Mutating a nanobody against plasmid maintenance system killer protein

The target was plasmid maintenance system killer protein, with this sequence: MIRSFRDRRTALVWEGRQSRRLPPDIQSTALRELRMIAAAARLEDLRVPPNNRLEQLHGDRAGQHSIRINQQWRICFGWSEGGADDVEIVD

The starting nanobody, numbered sequentially rather than by an antibody scheme, was: EVQLVESGGGLVQPGRSLTLSCAASGFTFSNAVMGWYRQAPGKQRELVAAIADDYPLYADSVKGRFTISRDNAKNSIYLQMNSLRPEDTALYYCAAILVSDRGSSYWGQGTQVTVSS

This is the structural model for those sequences.
Amino acid sequence: MIRSFRDRRTALVWEGRQSRRLPPDIQSTALRELRMIAAAARLEDLRVPPNNRLEQLHGDRAGQHSIRINQQWRICFGWSEGGADDVEIVD
Amino acid sequence: EVQLVESGGGLVQPGRSLTLSCAASGFTFSNAVMGWYRQAPGKQRELVAAIADDYPLYADSVKGRFTISRDNAKNSIYLQMNSLRPEDTALYYCAAILVSDRGSSYWGQGTQVTVSS
């Protein structure tokens, strides 16, 4: 479950709408990864497929996790009680 | 008024197949992420398979053995389970995750699958 988005451009992708603030060539993959996050029951569900490269983040994003869209782009999020918070597409 | 009704569970021998069905109503079916989840006694509920539009995703433990499919005309999803193993024994739930700002999820009551000799 996704409880919240960090910004509007990420929410637009979730709604199946194009965001002018994101490259058009990542948006179908980003939507697929967002749907994986929404479907996950446990954080560990996101380790499959391995291409997600689920990582725990540190520093300013301590307590957050990320999965990859591609080599440049990823989705960052917090995780608690079977859901994701502050979901954000970042480069 | 969201309703999800699972069917097709039962007792089967290892190596056999089953097909689960889930009939949905009370929401715009084509906009939902639909999924199958399972829970064995004493374990946490886990994802089995999900489908968004025509894009499926699978838990690693079932990849290559299970197939999720979606029929928007019948407001239904299916889970074809091949090569069943005793560890697949669980209560299987249909779930709908509505694609909205709230991201609400809804669950059926479940159908039991038991794989035993």

All structures and changes in binding described here were predicted by computer, not measured in the lab.

The Ala52→Glu variant looked like a far worse binder than the starting design in the prediction. Ala52, in the binder's CDR2 loop, had rested against target Arg35, and with glutamate there the nanobody could not be placed reliably. An acid beside an arginine sounds attractive, but there may have been room only for a small side chain.

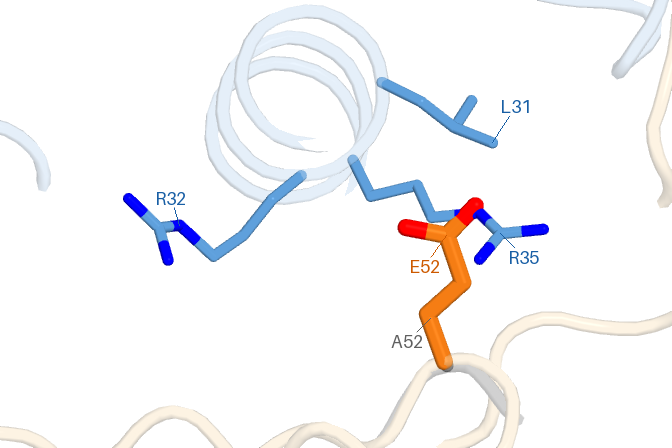
Ala52→Glu laid onto the earlier design's pose, with the old side chain in gray, the new one in orange, and target Leu31, Arg32 and Arg35 in blue. Dashes in these pictures mark polar contacts in a single prediction; the description keeps to bonds found in a majority of the models.

With Tyr55→Asp in place, the binder was predicted to fall far short of the starting design. The CDR2 tyrosine had lain against target Arg32, while the variant had no dependable pose. Aspartate's complementary charge was apparently a poor substitute for the broad surface of a ring.

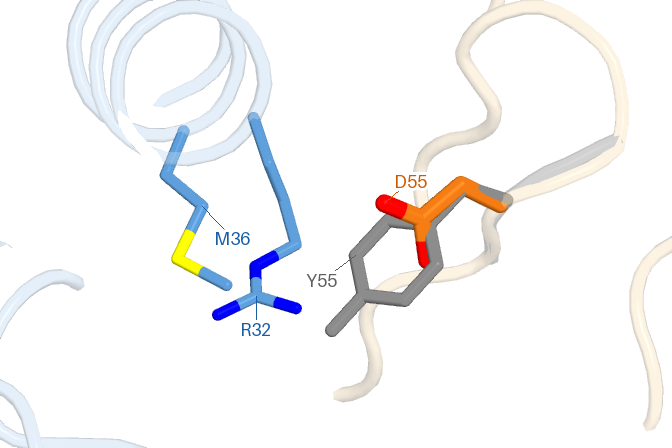
Tyr55→Asp laid onto the earlier design's pose, beside target Arg32 and Met36.

If I had to sum up the prediction for Ile97→Val in a word, it'd be worse. Ile97, in CDR3, had touched Ala38 and Ala39 on a target helix, and the variant's placement was uncertain. Valine is one carbon smaller and may have struggled to reach those short side chains.

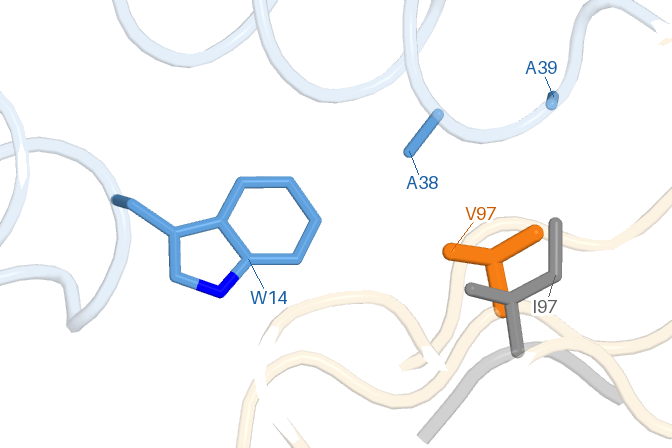
Ile97→Val with target Trp14, Ala38 and Ala39.

The Ile97→Gln variant looked like a better binder than the start when modelled, and it became the working design. Glutamine gave up target Ala39, kept Ala38, and reached the target's N-terminus, touching Met1 and hydrogen bonding to the backbone of Ile2. Its amide tip probably helped by offering a bond that a hydrocarbon cannot make. Binder Ser105 and Trp107 also met target Met1, and binder Glu46 met target Arg42.

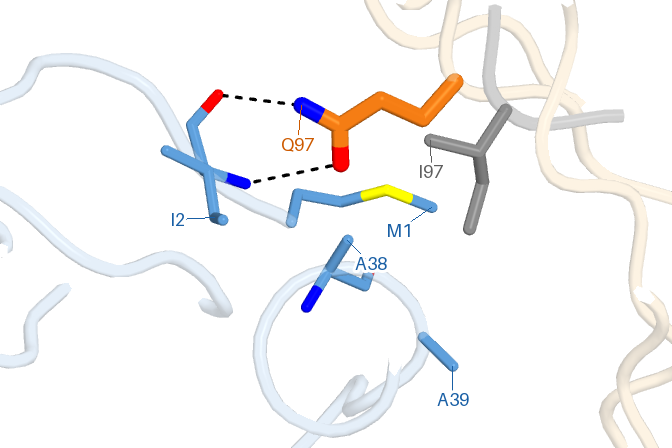
Ile97→Gln with target Met1, Ile2, Ala38 and Ala39.

With Val99→Pro in place, the binder was expected to underperform the working design by a wide margin. Val99, in CDR3, had nestled against target Trp14 and Glu15 and made a hydrogen bond to Trp14 through its own backbone. No convincing complex emerged with proline, which lacks a backbone NH and may have bent the loop out of shape.

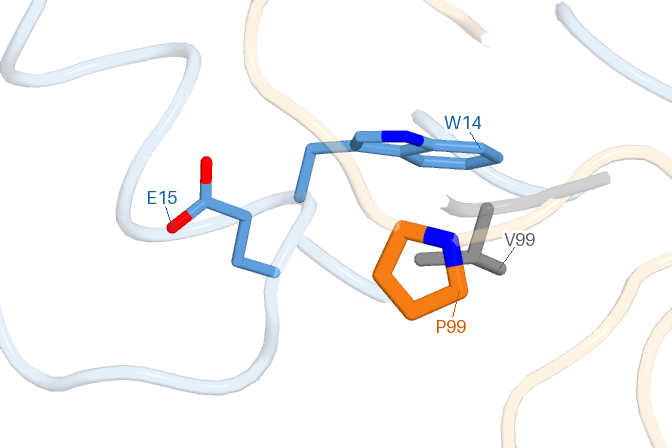
Val99→Pro with target Trp14 and Glu15.

In short, the computed verdict on Ala50→Tyr was far worse. Ala50, in CDR2, had only grazed target Ala39, and the variant found no clear pose. A light contact does not guarantee spare room, and the ring was probably too big for the gap.

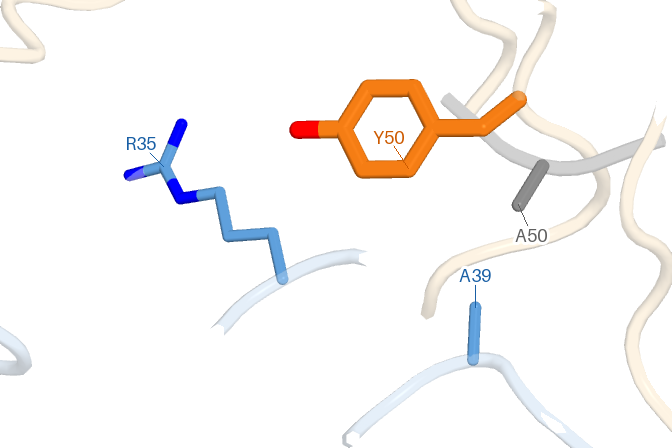
Ala50→Tyr with target Arg35 and Ala39.

The variant combining Ala50→Lys and Arg102→Phe was predicted to be a much poorer binder than the working design. Binder Ala50 had brushed target Ala39, and Arg102 in CDR3 had leaned on target Phe5, but the new contacts could not be modelled with confidence. Crowding at position 50 would fit the tyrosine result, although either mutation could have been responsible.

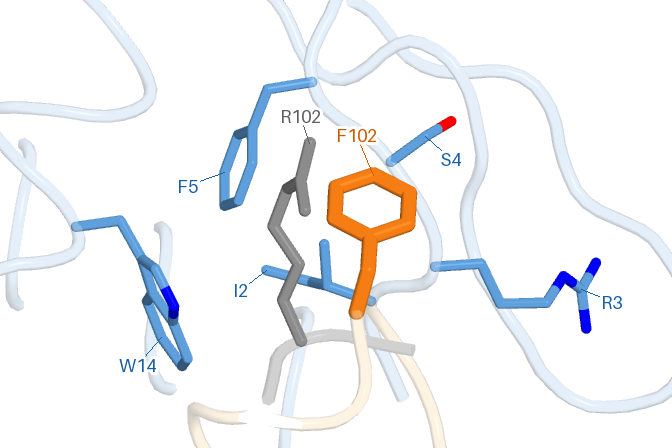
Arg102→Phe laid onto the earlier design's pose, near target Ile2, Arg3, Ser4, Phe5 and Trp14.

With Val99→Ile in place, the modelled binder appeared to trail the working design. Isoleucine kept both the backbone hydrogen bond and the packing with target Trp14, but lost contact with target Glu15. Even one extra carbon seemed to spoil the fit against this helix.

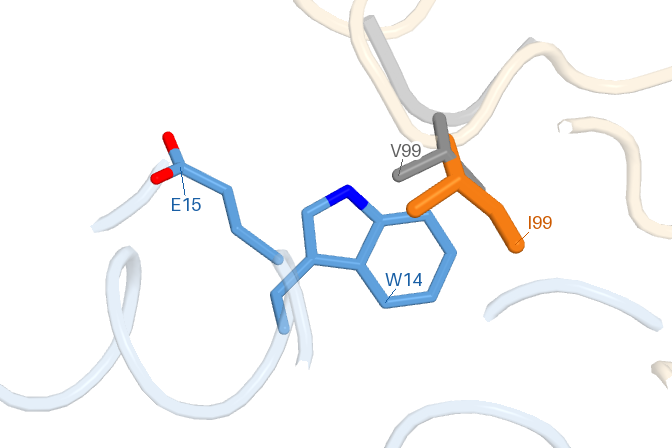
Val99→Ile with target Trp14 and Glu15.

My summary of the prediction for Leu57→Met together with Arg102→Ser would be far worse. Leu57 in CDR2 had sat against target Met36, and binder Arg102 against target Phe5. The variant had no trustworthy pose, and this pair alone could not show which change mattered.

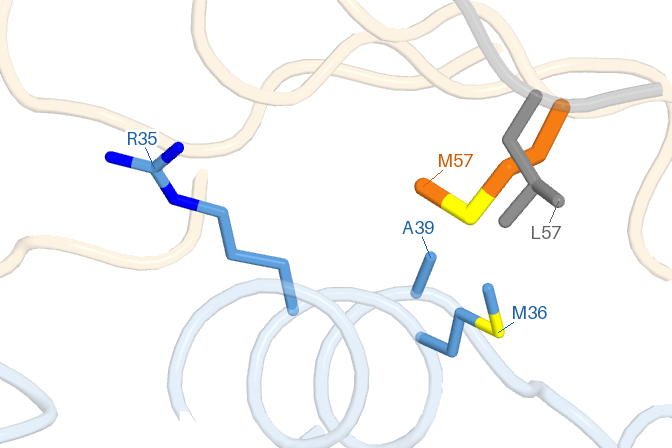
Leu57→Met with target Arg35, Met36 and Ala39.

The Asp53→Gln variant looked far weaker than the working design in the calculation. Asp53, in CDR2, had formed a salt bridge with target Arg35. Glutamine can hydrogen bond but carries no charge, and the variant could not be positioned with any certainty, suggesting that the charge pair helped anchor the loop.

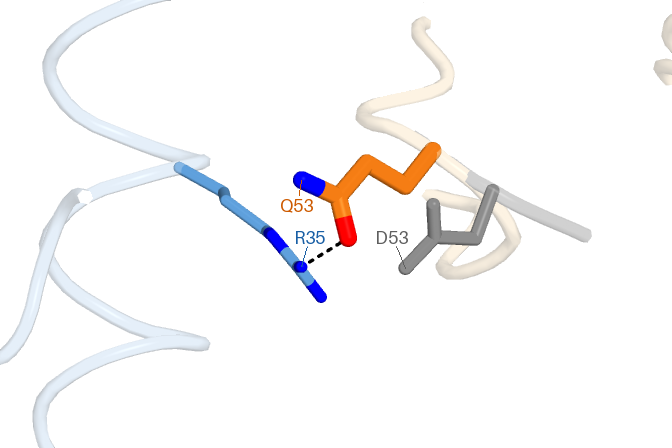
Asp53→Gln with target Arg35.

With Leu57→Met alone, the binder was predicted to lag far behind the working design. Leucine's contact with target Met36 gave way to an unresolved binding mode, perhaps because flexible methionine could not reproduce a branched shape. This mutation could therefore account for the earlier pair's result, leaving the effect of Arg102→Ser unknown.

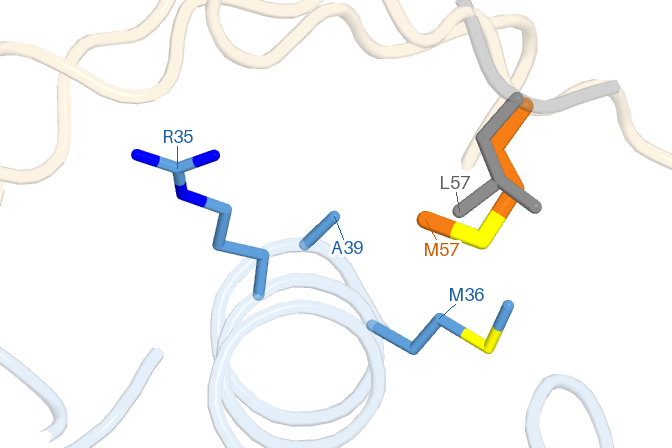
Leu57→Met beside target Arg35, Met36 and Ala39.

In a word, the forecast for Arg102→Val was better, and the mutation joined Gln97 in the working design. Arginine had touched target Phe5, whereas valine touched both Ile2 and Phe5, so a compact hydrophobic side chain plausibly suited this nonpolar patch. The pose also shifted, which complicated that reading. Binder Val33 gained target Ala38 and Ala39, and binder Leu47 gained target Ala41. Binder Tyr37 lost its contacts with target Ala39 and Ala41, including a hydrogen bond to the Ala39 backbone.

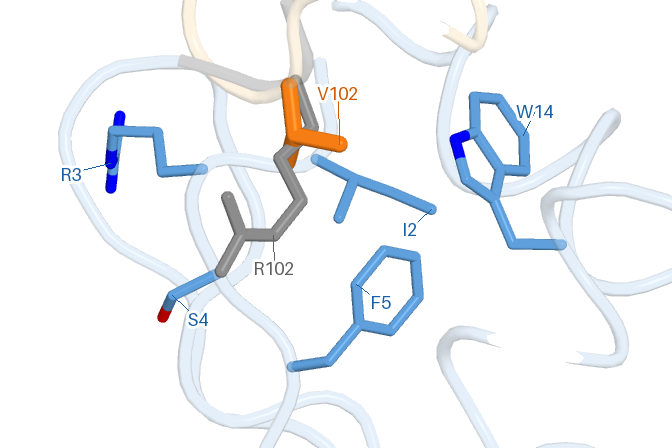
Arg102→Val with target Ile2, Arg3, Ser4, Phe5 and Trp14.

The variant carrying Ser104→Arg and Ser105→Val came out as a better predicted binder than the working design, and both mutations were kept. The two CDR3 serines had only skimmed target Met1. Afterwards, Val105 packed against that methionine, while Arg104 had no consistent target partner. The hydrophobic contact is a tempting explanation, but neither mutation was tested alone.

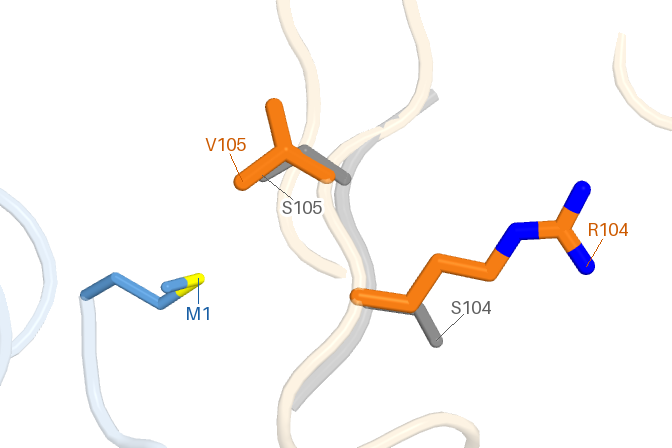
Ser104→Arg and Ser105→Val with target Met1.

With Pro56→Thr in place, the binder was predicted to outbind the working design, and the mutation was carried forward. Neither residue at this CDR2 position made lasting contact with the target, so direct contacts did not explain the gain. Removing proline may have let the loop settle differently. Binder Tyr55 gained target Ala39 and lost target Pro49, binder Val33 left target Arg35, and binder Val99 lost its backbone hydrogen bond to target Trp14.

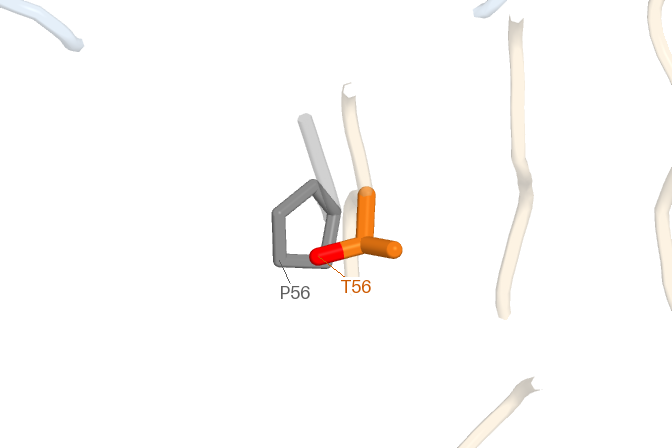
Pro56→Thr, with no target residue close enough to be drawn.

Put briefly, Leu57→Tyr was computed to be far worse. In the working design, binder Leu57 now lay against target Asp45. Tyrosine kept that contact, added a hydrogen bond to it and reached target Ala41. These additions did not account for the drop, though the ring may have been awkward to accommodate.

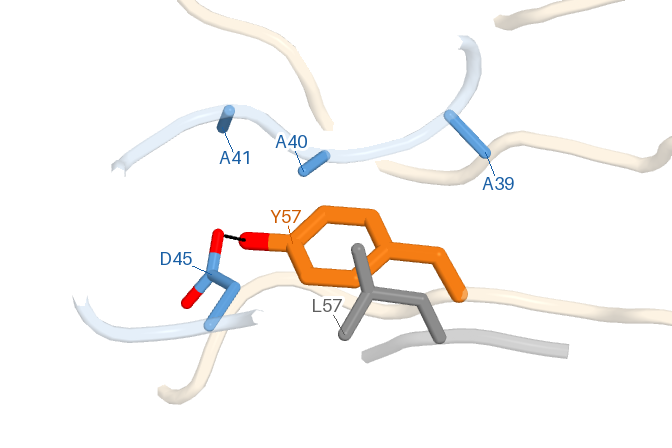
Leu57→Tyr with target Ala39, Ala40, Ala41 and Asp45.

The variant pairing Val102→Tyr with Val105→Thr looked like a worse binder than the working design when modelled. Tyr102 kept valine's contact with target Phe5 and added target Arg3, while Thr105 hardly reached target Met1, where valine had packed. Binder Val99 regained its backbone bond to target Trp14, and binder Ala50 lost target Ala39. Extra bulk at 102, extra polarity at 105, or both could have been the cause.

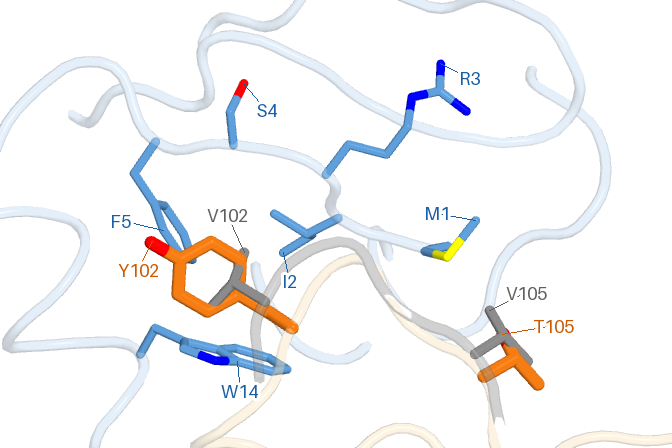
Val102→Tyr and Val105→Thr with target Met1, Ile2, Arg3, Ser4, Phe5 and Trp14.

With Gln97→Leu in place, predicted binding fell far below that of the working design. By this stage, glutamine touched target Met1 and hydrogen bonded to the backbone of target Ala38. Leucine merely rested on Ala38, and the pose moved. Binder Val33 traded target Ala38 and Ala39 for Arg35, and binder Ala50 lost target Ala39. Binder Tyr37 and Tyr55 recovered starting contacts with the target's Ala39 backbone and Arg32, respectively. Since leucine is about glutamine's size, the missing amide was the likely problem.

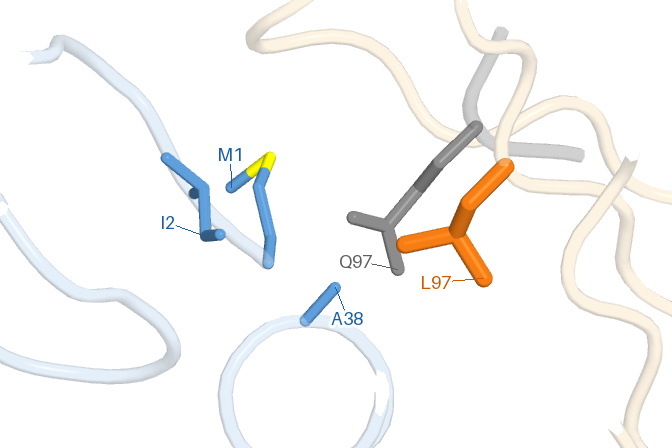
Gln97→Leu with target Met1, Ile2 and Ala38.

If I had to sum up the prediction for Leu57→Phe, it'd be far worse. Where leucine had touched target Asp45, phenylalanine also reached target Met36, Ala39 and Ala40, and binder Val99 recovered its backbone bond to target Trp14. However, binder Asp53 stopped packing against target Arg35, and binder Tyr55 lost target Ala39. The ring may have made its contacts at its neighbours' expense.

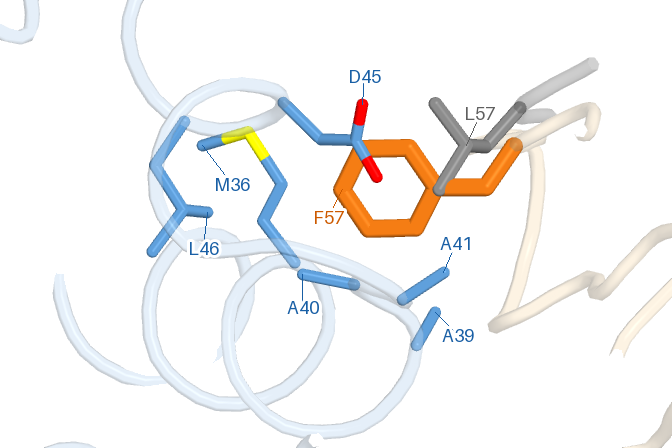
Leu57→Phe with target Met36, Ala39, Ala40, Ala41, Asp45 and Leu46.

The best design of the series carried Pro56→Thr, Ile97→Gln, Arg102→Val, Ser104→Arg and Ser105→Val. It was predicted to bind far better than the start, with a confidently modelled interface.

Its sequence was: EVQLVESGGGLVQPGRSLTLSCAASGFTFSNAVMGWYRQAPGKQRELVAAIADDYTLYADSVKGRFTISRDNAKNSIYLQMNSLRPEDTALYYCAAQLVSDVGRVYWGQGTQVTVSS

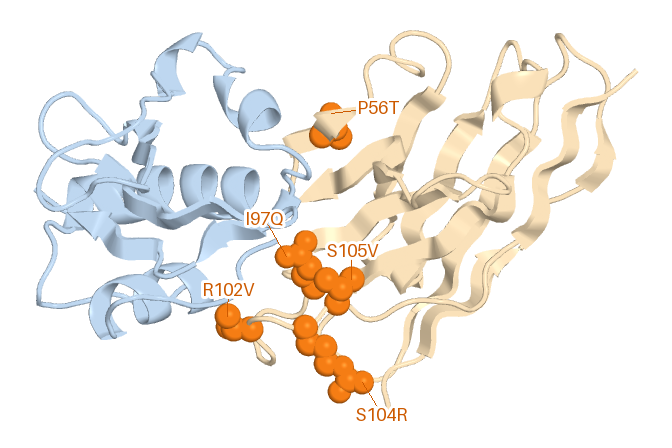
The whole final complex, with the target in pale blue, the binder in pale orange and the side chains that differ from the start as orange spheres.

Against this target, the predictions favored a binder that fitted closely along the helix bearing Arg35, Met36, Ala38 and Ala39. On the binder, that meant small alanines at 50 and 52, an acidic Asp53 to pair with target Arg35, an aromatic Tyr55, and Val33 against the two target alanines. Nearby, binder Leu47 covered target Ala41 and binder Leu57 met target Asp45. Threonine was preferred to proline at 56 despite making no steady contact itself.

In CDR3, the predictions favored one polar residue among compact hydrophobic ones. Gln97 bonded to the target's backbone and outranked isoleucine, valine and leucine. Valines at 99, 102 and 105 covered target Trp14 and Glu15, Phe5, and Met1, respectively, although Val105 was only assessed alongside other mutations. Binder Gly103 added a backbone-to-backbone hydrogen bond with target Ile2.

The changes to avoid, according to these predictions, were larger side chains at 50 and 52, loss of the charge at 53 or the ring at 55, proline or isoleucine at 99, and methionine or an aromatic ring at 57. Extra contacts alone were a poor guide, since both rings at 57 touched more of the target than leucine did and were still predicted to bind far worse.